# Mutating a nanobody against an Aeromonas DNA repair protein

The target was a DNA repair protein from Aeromonas: MSEQKAIYDVTGLNCSIEEFKTRPCVHHRYSSEFVLPTPDEIRFVRTALLGWPQTKLGAFLGYPIDPKGCPTVRRWERPVEANNHRAIEYNAWRRILLAAGVIEGLEDLQIADRYLEFIG

The starting nanobody, numbered sequentially rather than by an antibody scheme, was: QVQLQESGGGLVQSGGSLRLSCAASRNVSKYLGMGWYRQAPGNQRELVASITIDGIINYVDSVKGRFTISRDIAENTVYLQMNSLNPEDTAVYYCKGVLTFRTSAEEYWGKGTQVTVSS

Predicted structure:
């Protein structure tokens, strides 16, 4: 399969995985270009790239689950102006990106190794 | 374009002081790490002093207590204050910075500045 086209299954985003990899939220936190993902970016990765219900994402990350799903993931995906919106933690976001194949674990290891070069 | 430029080198007598400056083209607080390295003729380049993005400072043993690394965000510059210089400190001093990008950490070097300590 020679190329990926955007697969719409989410509101607000129309991109392929390769296009998504160019977004600021994909950078490591040590990059000056890094910005935490928007609710739409989180939902896009969960639904379009992973194909997971909120419950599966919550269980994957180890958050509490209730009959309506995962309250934590639900709060991440609320509009930023909503009273019950909650920003995702960086480490949870990196795990989601890794699970979706947007990033690879060796990338974060390389950065850690380069950091340690400065600590005798 | 990422650029690092050293200045402040020169000839100084033993016991003297010099202050090296490394002007950066990117915000110095955003580097994963920045540091000073030196290379004397016939030797490998060695770490002298470094500071990480978290402010962790490291010195090679031979310069501890004599050299001080610092950052000035307003001037976008990293400094190396070198006191109690001795002839063994004679070398070309290089500034290094490592920036993180989406998929990699990339290192950048200045062109170097000569420090010569006469006896």

Every structure and outcome here reflects how a prediction model saw the interface, and none was measured in a lab.

## CDR1 and CDR3 near target Ser32 and Arg114

Lys30Glu, in the nanobody's CDR1, was predicted to strengthen binding relative to the starting design. The lysine had only rested against target Ser32, whereas glutamate kept that contact and added a hydrogen bond. A carboxylate is a good acceptor for a serine hydroxyl, which may explain the gain, even though binder Arg102 lost its contacts with target Thr22 and a backbone hydrogen bond to target His27. This variant became the reference, the design against which new mutations were compared.

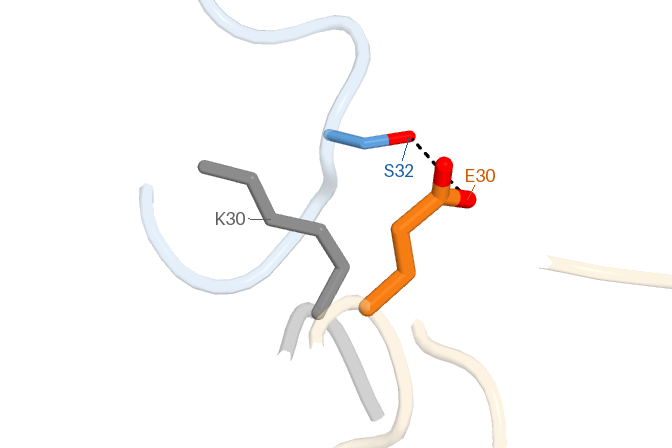
Lys30Glu beside target Ser32, with the old side chain in gray, the new one in orange and the target in blue. Only one of the repeated predictions is pictured each time, with dashes for its possible hydrogen bonds; the text counts only contacts that most of the models share.

Ala105Asp, in CDR3, was predicted to be strongly deleterious. The alanine had sat against target Ile111 and Arg114 while its backbone hydrogen-bonded to target Gln110 and Arg114. With aspartate, the nanobody could not be placed reliably on the target. An acid near an arginine looks attractive, but a backbone lying this close may leave little room for a larger, charged side chain.

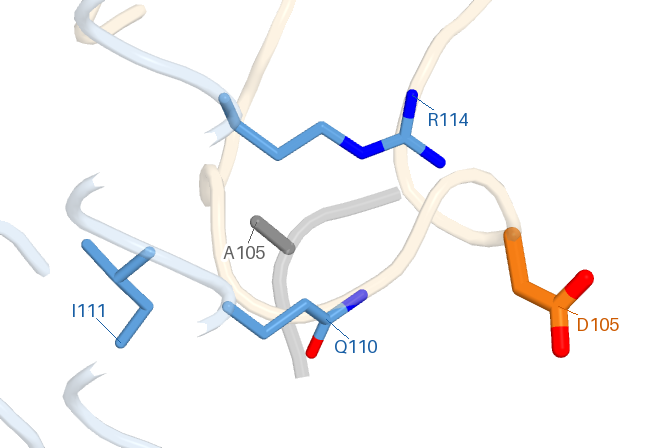
Ala105Asp superimposed on the reference pose, with target Gln110, Ile111 and Arg114.

With Leu32Asp, in CDR1, predicted affinity decreased sharply. The leucine had nestled among target Tyr30, Arg114 and Tyr115, and the variant had no convincing binding mode. Aromatic rings and the aliphatic stem of an arginine suit a hydrocarbon side chain, while aspartate would probably pay heavily to shed its water there.

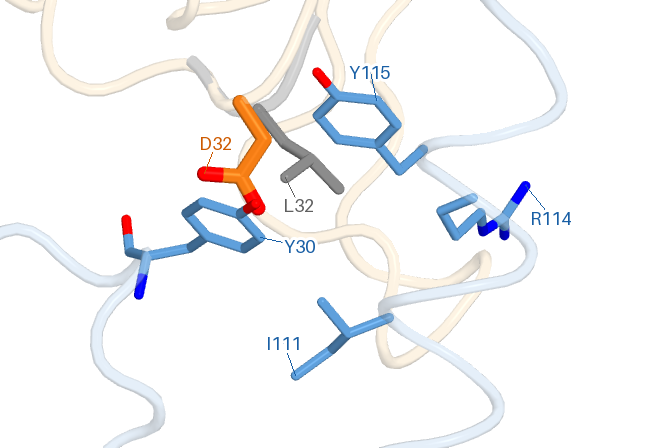
Leu32Asp overlaid on the reference pose, among target Tyr30, Ile111, Arg114 and Tyr115.

## Around the target's aromatic side chains

Ser50Asn, in CDR2, was expected to give a weaker binder. Serine had touched target Phe118 and hydrogen-bonded to its backbone; asparagine kept the touch but lost the bond. Packing also disappeared between binder Ile56 and target Ile119, binder Lys96 and target Phe118, and binder Glu107 and target Arg114. The longer amide probably could not reproduce the geometry of the short hydroxyl.

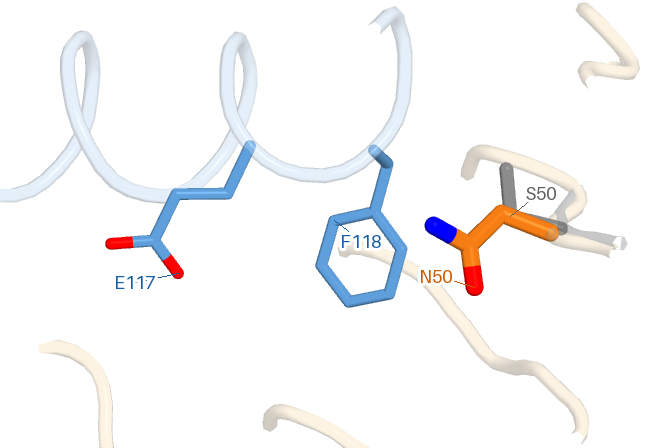
Ser50Asn next to target Glu117 and Phe118.

Thr100Val, in CDR3, was predicted to be beneficial. In the reference, threonine lay against target Tyr30, Ser31 and Ile111 without hydrogen-bonding to them, and valine kept the same partners. The two side chains are nearly the same shape, so exchanging the hydroxyl for a methyl plausibly suited this largely nonpolar spot.

Further along the loop, binder Arg102 regained its backbone hydrogen bond to target His27 but stopped packing against target Lys21, and binder Thr103 gained a hydrogen bond to target Glu107. The reference now became Lys30Glu + Thr100Val.

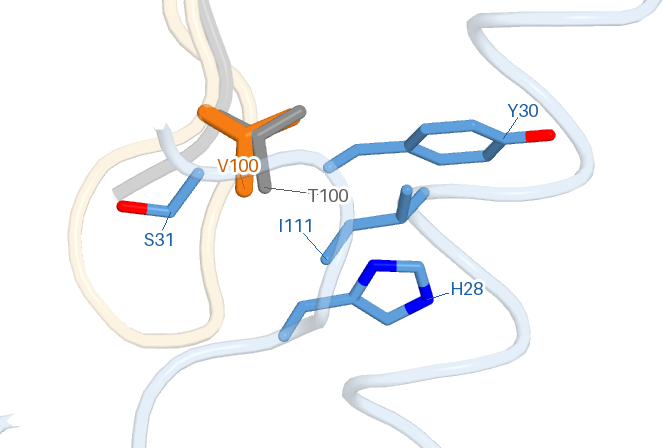
Thr100Val with target His28, Tyr30, Ser31 and Ile111.

Asp54Thr, in CDR2, was predicted to weaken binding. Aspartate had hydrogen-bonded to target Tyr30 and Tyr115 and leaned on the latter, while threonine retained only the bond to Tyr115. A branched carboxylate can probably bridge these tyrosines better than a lone hydroxyl. Binder Ala105 picked up contact with target Ile111, but hydrogen bonds were lost from binder Glu30 to target Ser32 and from the backbone of binder Arg102 to target His27 and His28.

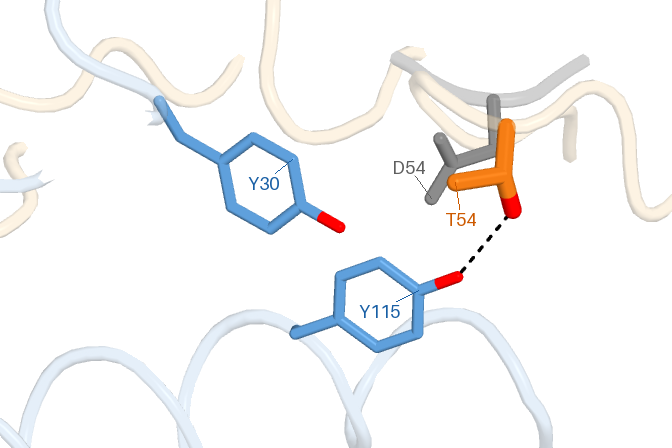
Asp54Thr alongside target Tyr30 and Tyr115.

The CDR1 variant Gly33Tyr was expected to be a much weaker binder. Glycine had only grazed target Phe118, and tyrosine made fuller contact with it. However, binder Asp54 lost its hydrogen bond to target Tyr30, and binder Asn58 no longer packed against target Ile119. The ring may have acted as a wedge, making a local contact while displacing CDR2.

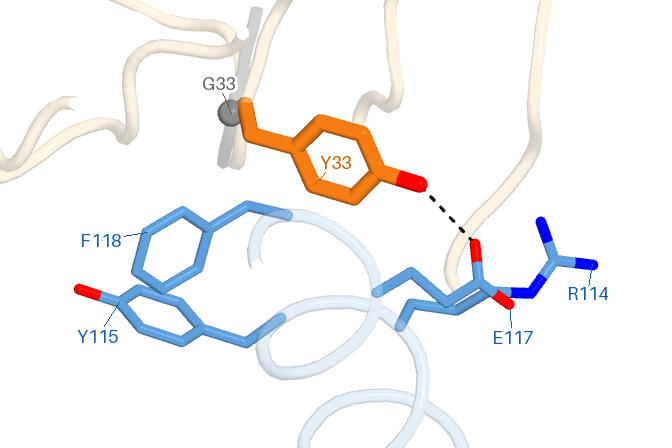
Gly33Tyr facing target Arg114, Tyr115, Glu117 and Phe118.

Ser50Thr was predicted to be neutral. Unlike asparagine, threonine preserved the hydrogen bond to the backbone of target Phe118 as well as the packing, which suggests that a short hydroxyl is what matters here. Binder Arg102 gained packing against target Lys21, while hydrogen bonds from binder Asp54, Arg102 and Thr103 to target Tyr30, His28 and Glu107, respectively, dropped out. With no net advantage, the reference kept its serine.

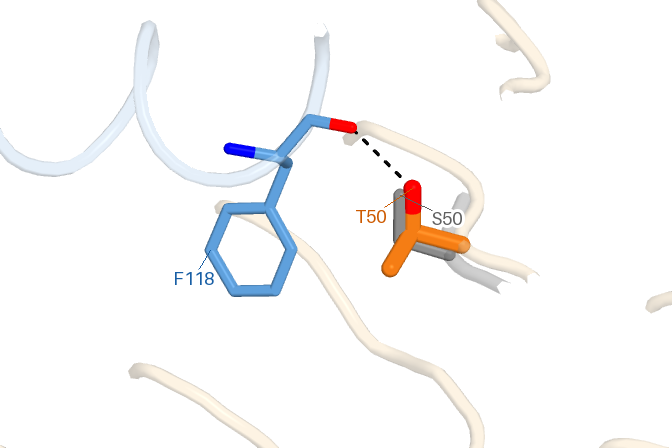
Ser50Thr beside target Phe118.

## The target loop at His27 and Tyr30

For Arg102Thr, in CDR3, predicted affinity decreased. Arginine had reached out to hydrogen-bond with the backbone of target Lys21, lain against target His27, and used its own backbone to bond with His27 and His28. Threonine made only a hydrogen bond to His27, and neighbouring binder Thr103 lost its bond to target Glu107. The long side chain probably helped hold this stretch of CDR3 where its backbone could pair with the target loop.

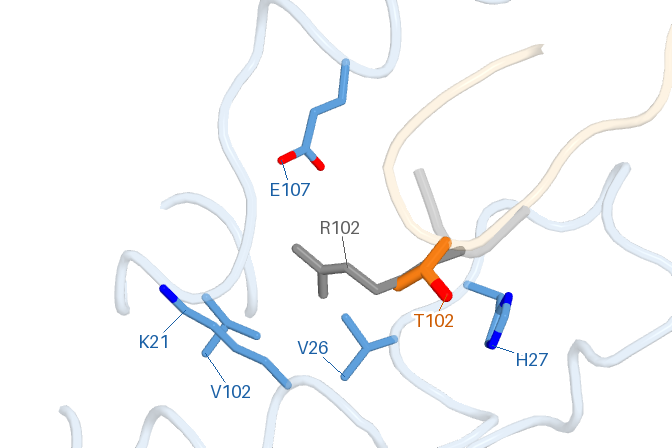
Arg102Thr with target Lys21, Val26, His27, Val102 and Glu107.

Leu32Lys was predicted to weaken binding severely. In place of leucine's fit against target Tyr30, Arg114 and Tyr115, there was no dependable docked arrangement. Lysine might be repelled by Arg114, but aspartate had also fared badly, so the simpler inference is that this site disfavors a charge of either sign.

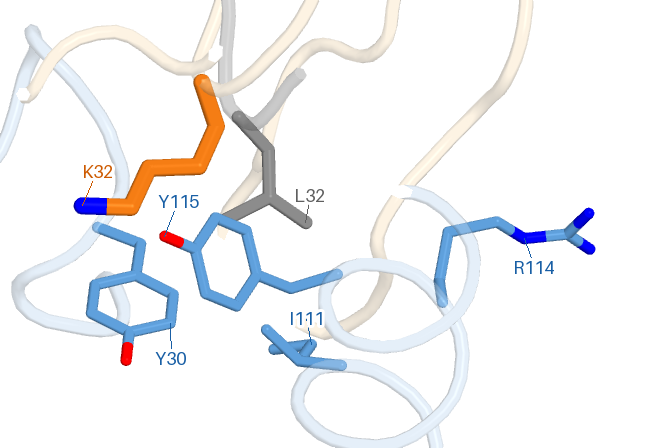
Leu32Lys among target Tyr30, Ile111, Arg114 and Tyr115.

Ile53Ala, in CDR2, produced a large decrease in predicted affinity. Isoleucine had rested on target Tyr30, whereas alanine made no consistent contact with the target. Binder Glu30 and Thr52 also lost their hydrogen bonds to target Ser32 and Tyr115, and binder Leu32 came away from target Arg114, although binder Ala105 gained contact with target Ile111. The isoleucine's bulk seems to have both covered the tyrosine and helped seat the surrounding loops.

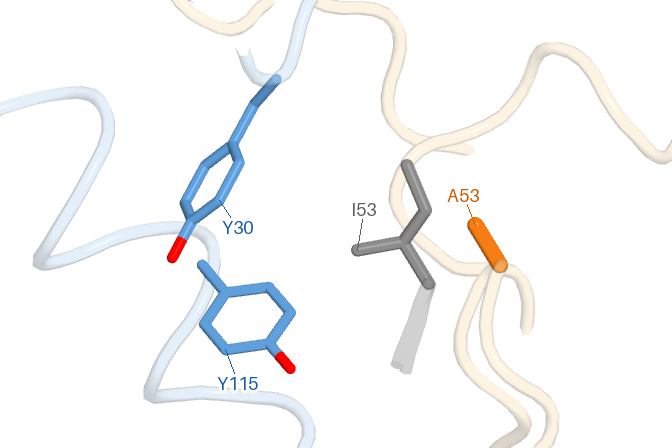
Ile53Ala near target Tyr30 and Tyr115.

## CDR1 against the target's C-terminal helix

Gly33Lys was predicted to be highly deleterious. Glycine had made only glancing contact with target Phe118, yet with lysine no trustworthy pose emerged, so there were no new contacts to interpret. Taken with the tyrosine variant, this pointed to a shortage of space, perhaps aggravated by a positive charge near target Arg114.

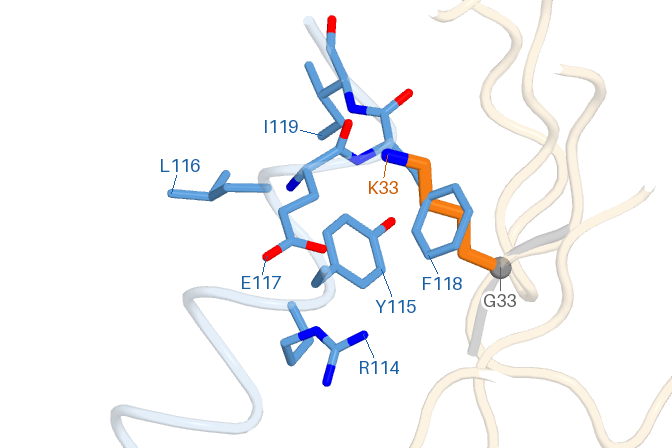
Gly33Lys superimposed on the reference pose, along target residues Arg114 to Ile119.

Leu32Asp, this time on the reference containing Val100, was again expected to be a far weaker binder. As before, leucine's contacts with target Tyr30, Arg114 and Tyr115 gave way to a complex that could not be modelled with confidence. The mutation in CDR3 had not made an acid any more acceptable here.

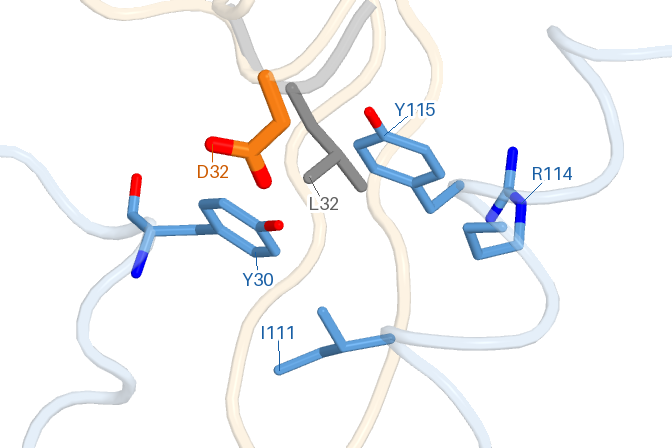
Leu32Asp overlaid on the reference pose, with target Tyr30, Ile111, Arg114 and Tyr115.

Gly33Leu was predicted to weaken binding greatly. The new leucine packed against target Phe118, and binder Leu47 now did too, but binder Val98 lost its contact with that residue. As with tyrosine, binder Asp54 lost its bond to target Tyr30 and binder Asn58 its packing against target Ile119. Aromatic, charged and aliphatic replacements had all done poorly, making size the likeliest common cause, though a need for glycine's backbone flexibility could not be excluded.

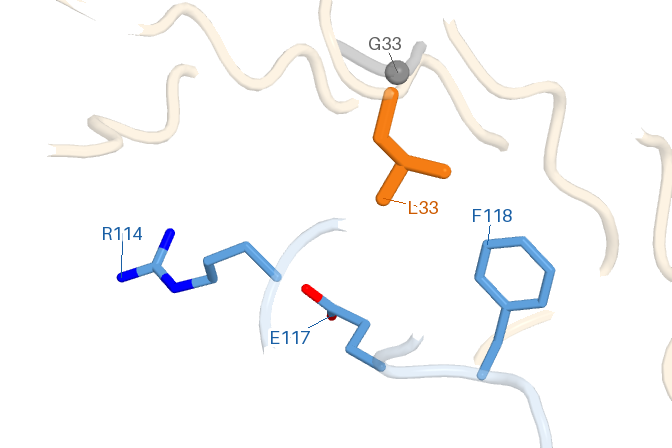
Gly33Leu facing target Arg114, Glu117 and Phe118.

## CDR2 and CDR3 across the target's loop and helix

With Val100Tyr, predicted affinity decreased steeply. Tyrosine kept valine's contacts with target Ser31 and Ile111 but exchanged target Tyr30 for His28. The backbone pairing of binder Arg102 with target His28 disappeared, as did the hydrogen bond from binder Thr103 to target Glu107. A site that accommodated threonine and valine was probably too small to take a ring without disturbing CDR3.

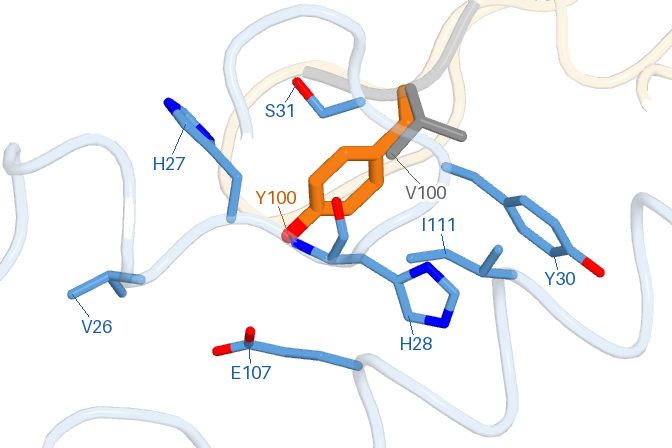
Val100Tyr with target residues including His28, Tyr30, Ser31, Glu107 and Ile111.

Asp54Tyr was predicted to be deleterious. The new ring lay against target Tyr30 and Tyr115 but did not hydrogen-bond to them as aspartate had. Binder Glu30 and Thr52 lost their bonds to target Ser32 and Tyr115, and binder Leu32 lost contact with target Arg114. New packing of binder Arg102 and Ala105 against target Lys21 and Ile111 did not compensate. Like the threonine variant, this suggested a preference for a compact polar bridge between the tyrosines.

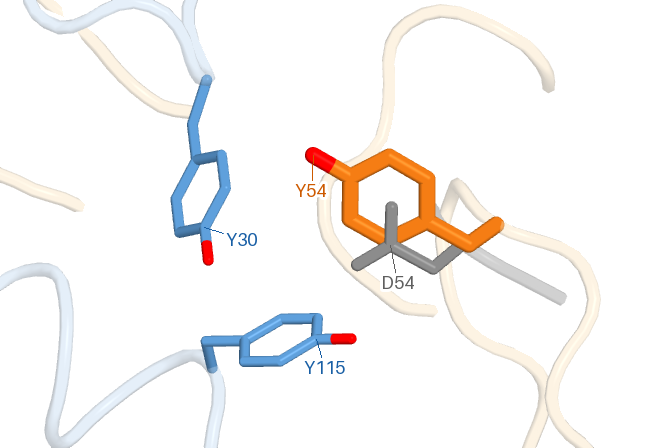
Asp54Tyr beside target Tyr30 and Tyr115.

The Ala105His variant was expected to be a weaker binder. In this reference, alanine touched target Arg114 and bonded to it through its own backbone. Histidine packed against target Gln110 and Arg114 but lost that bond, and binder Thr103 lost its bond to target Glu107.

Some changes looked helpful: binder Leu32 and Arg102 gained contact with target Ile111 and Thr22, and binder Lys96 no longer sat near the like charge of target Arg114. Even so, the histidine and aspartate variants together implied that a small side chain lets this backbone approach the helix best.

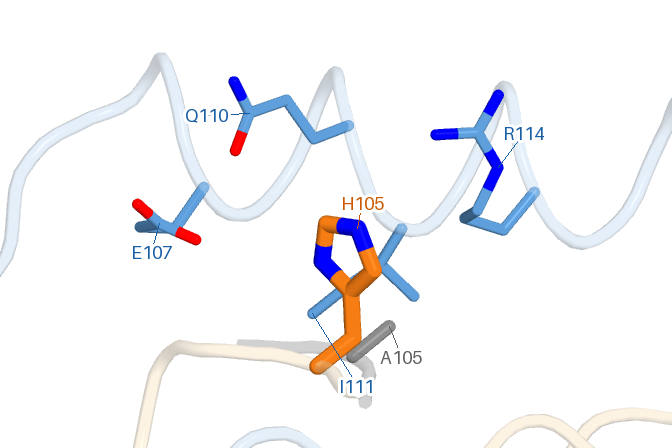
Ala105His with target Glu107, Gln110, Ile111 and Arg114.

Val98Lys, in CDR3, was predicted to weaken binding drastically. Valine had made a nonpolar contact with target Phe118, and the lysine variant settled into no credible pose. A long, charged side chain was probably a poor match for that ring, especially with target Arg114 and binder Lys96 already contributing positive charge nearby.

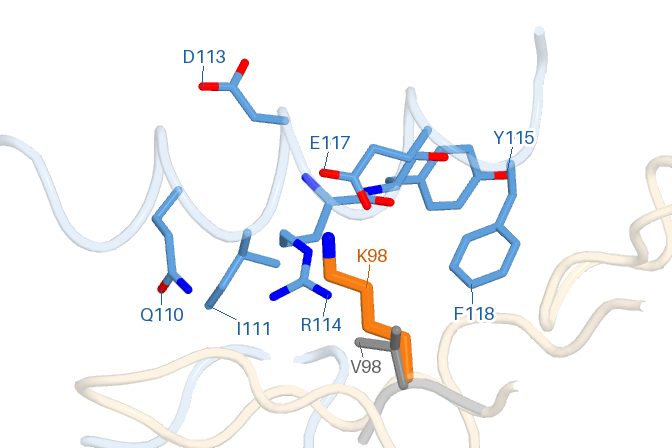
Val98Lys superimposed on the reference pose, with target residues including Arg114, Tyr115, Glu117 and Phe118.

## What this target wants from a binder

The best design overall was Lys30Glu + Thr100Val, which was expected to be a stronger binder than the starting nanobody. Its interface was predicted with moderate confidence.

Its sequence was: QVQLQESGGGLVQSGGSLRLSCAASRNVSEYLGMGWYRQAPGNQRELVASITIDGIINYVDSVKGRFTISRDIAENTVYLQMNSLNPEDTAVYYCKGVLVFRTSAEEYWGKGTQVTVSS

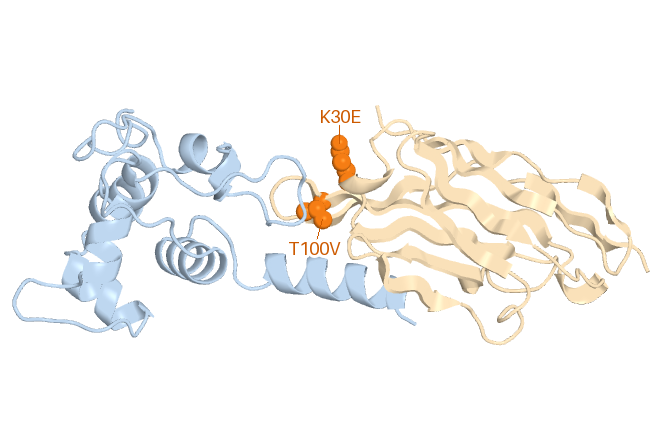
The whole final complex, with the target in pale blue, the binder in pale orange and the Lys30Glu + Thr100Val side chains as orange spheres.

The predictions favored closely fitting aliphatic side chains over target Tyr30, Ile111, Tyr115 and Phe118. Binder Leu32, Ile53, Val98 and Val100 supplied them, and size mattered in both directions: alanine appeared too small at position 53, and tyrosine too large at 100.

Around that core, they favored polar groups with suitable reach. On the binder, these were glutamate at 30 for target Ser32, serine or threonine at 50 for the backbone of target Phe118, aspartate at 54 for target Tyr30 and Tyr115, and arginine at 102 for target Lys21, His27 and His28. Binder Gly33 and Ala105, which faced the target helix, were best left small.

The mutations to avoid, by these predictions, were charges at binder positions 32 and 98, bulk at 33, 100 and 105, shortening at 53 and 102, and replacements that gave up hydrogen bonds at 50 and 54. Acids placed near target Arg114 at binder positions 32 and 105 were strongly disfavored despite the complementary charge, and extra packing from a larger side chain repeatedly came at the cost of contacts elsewhere.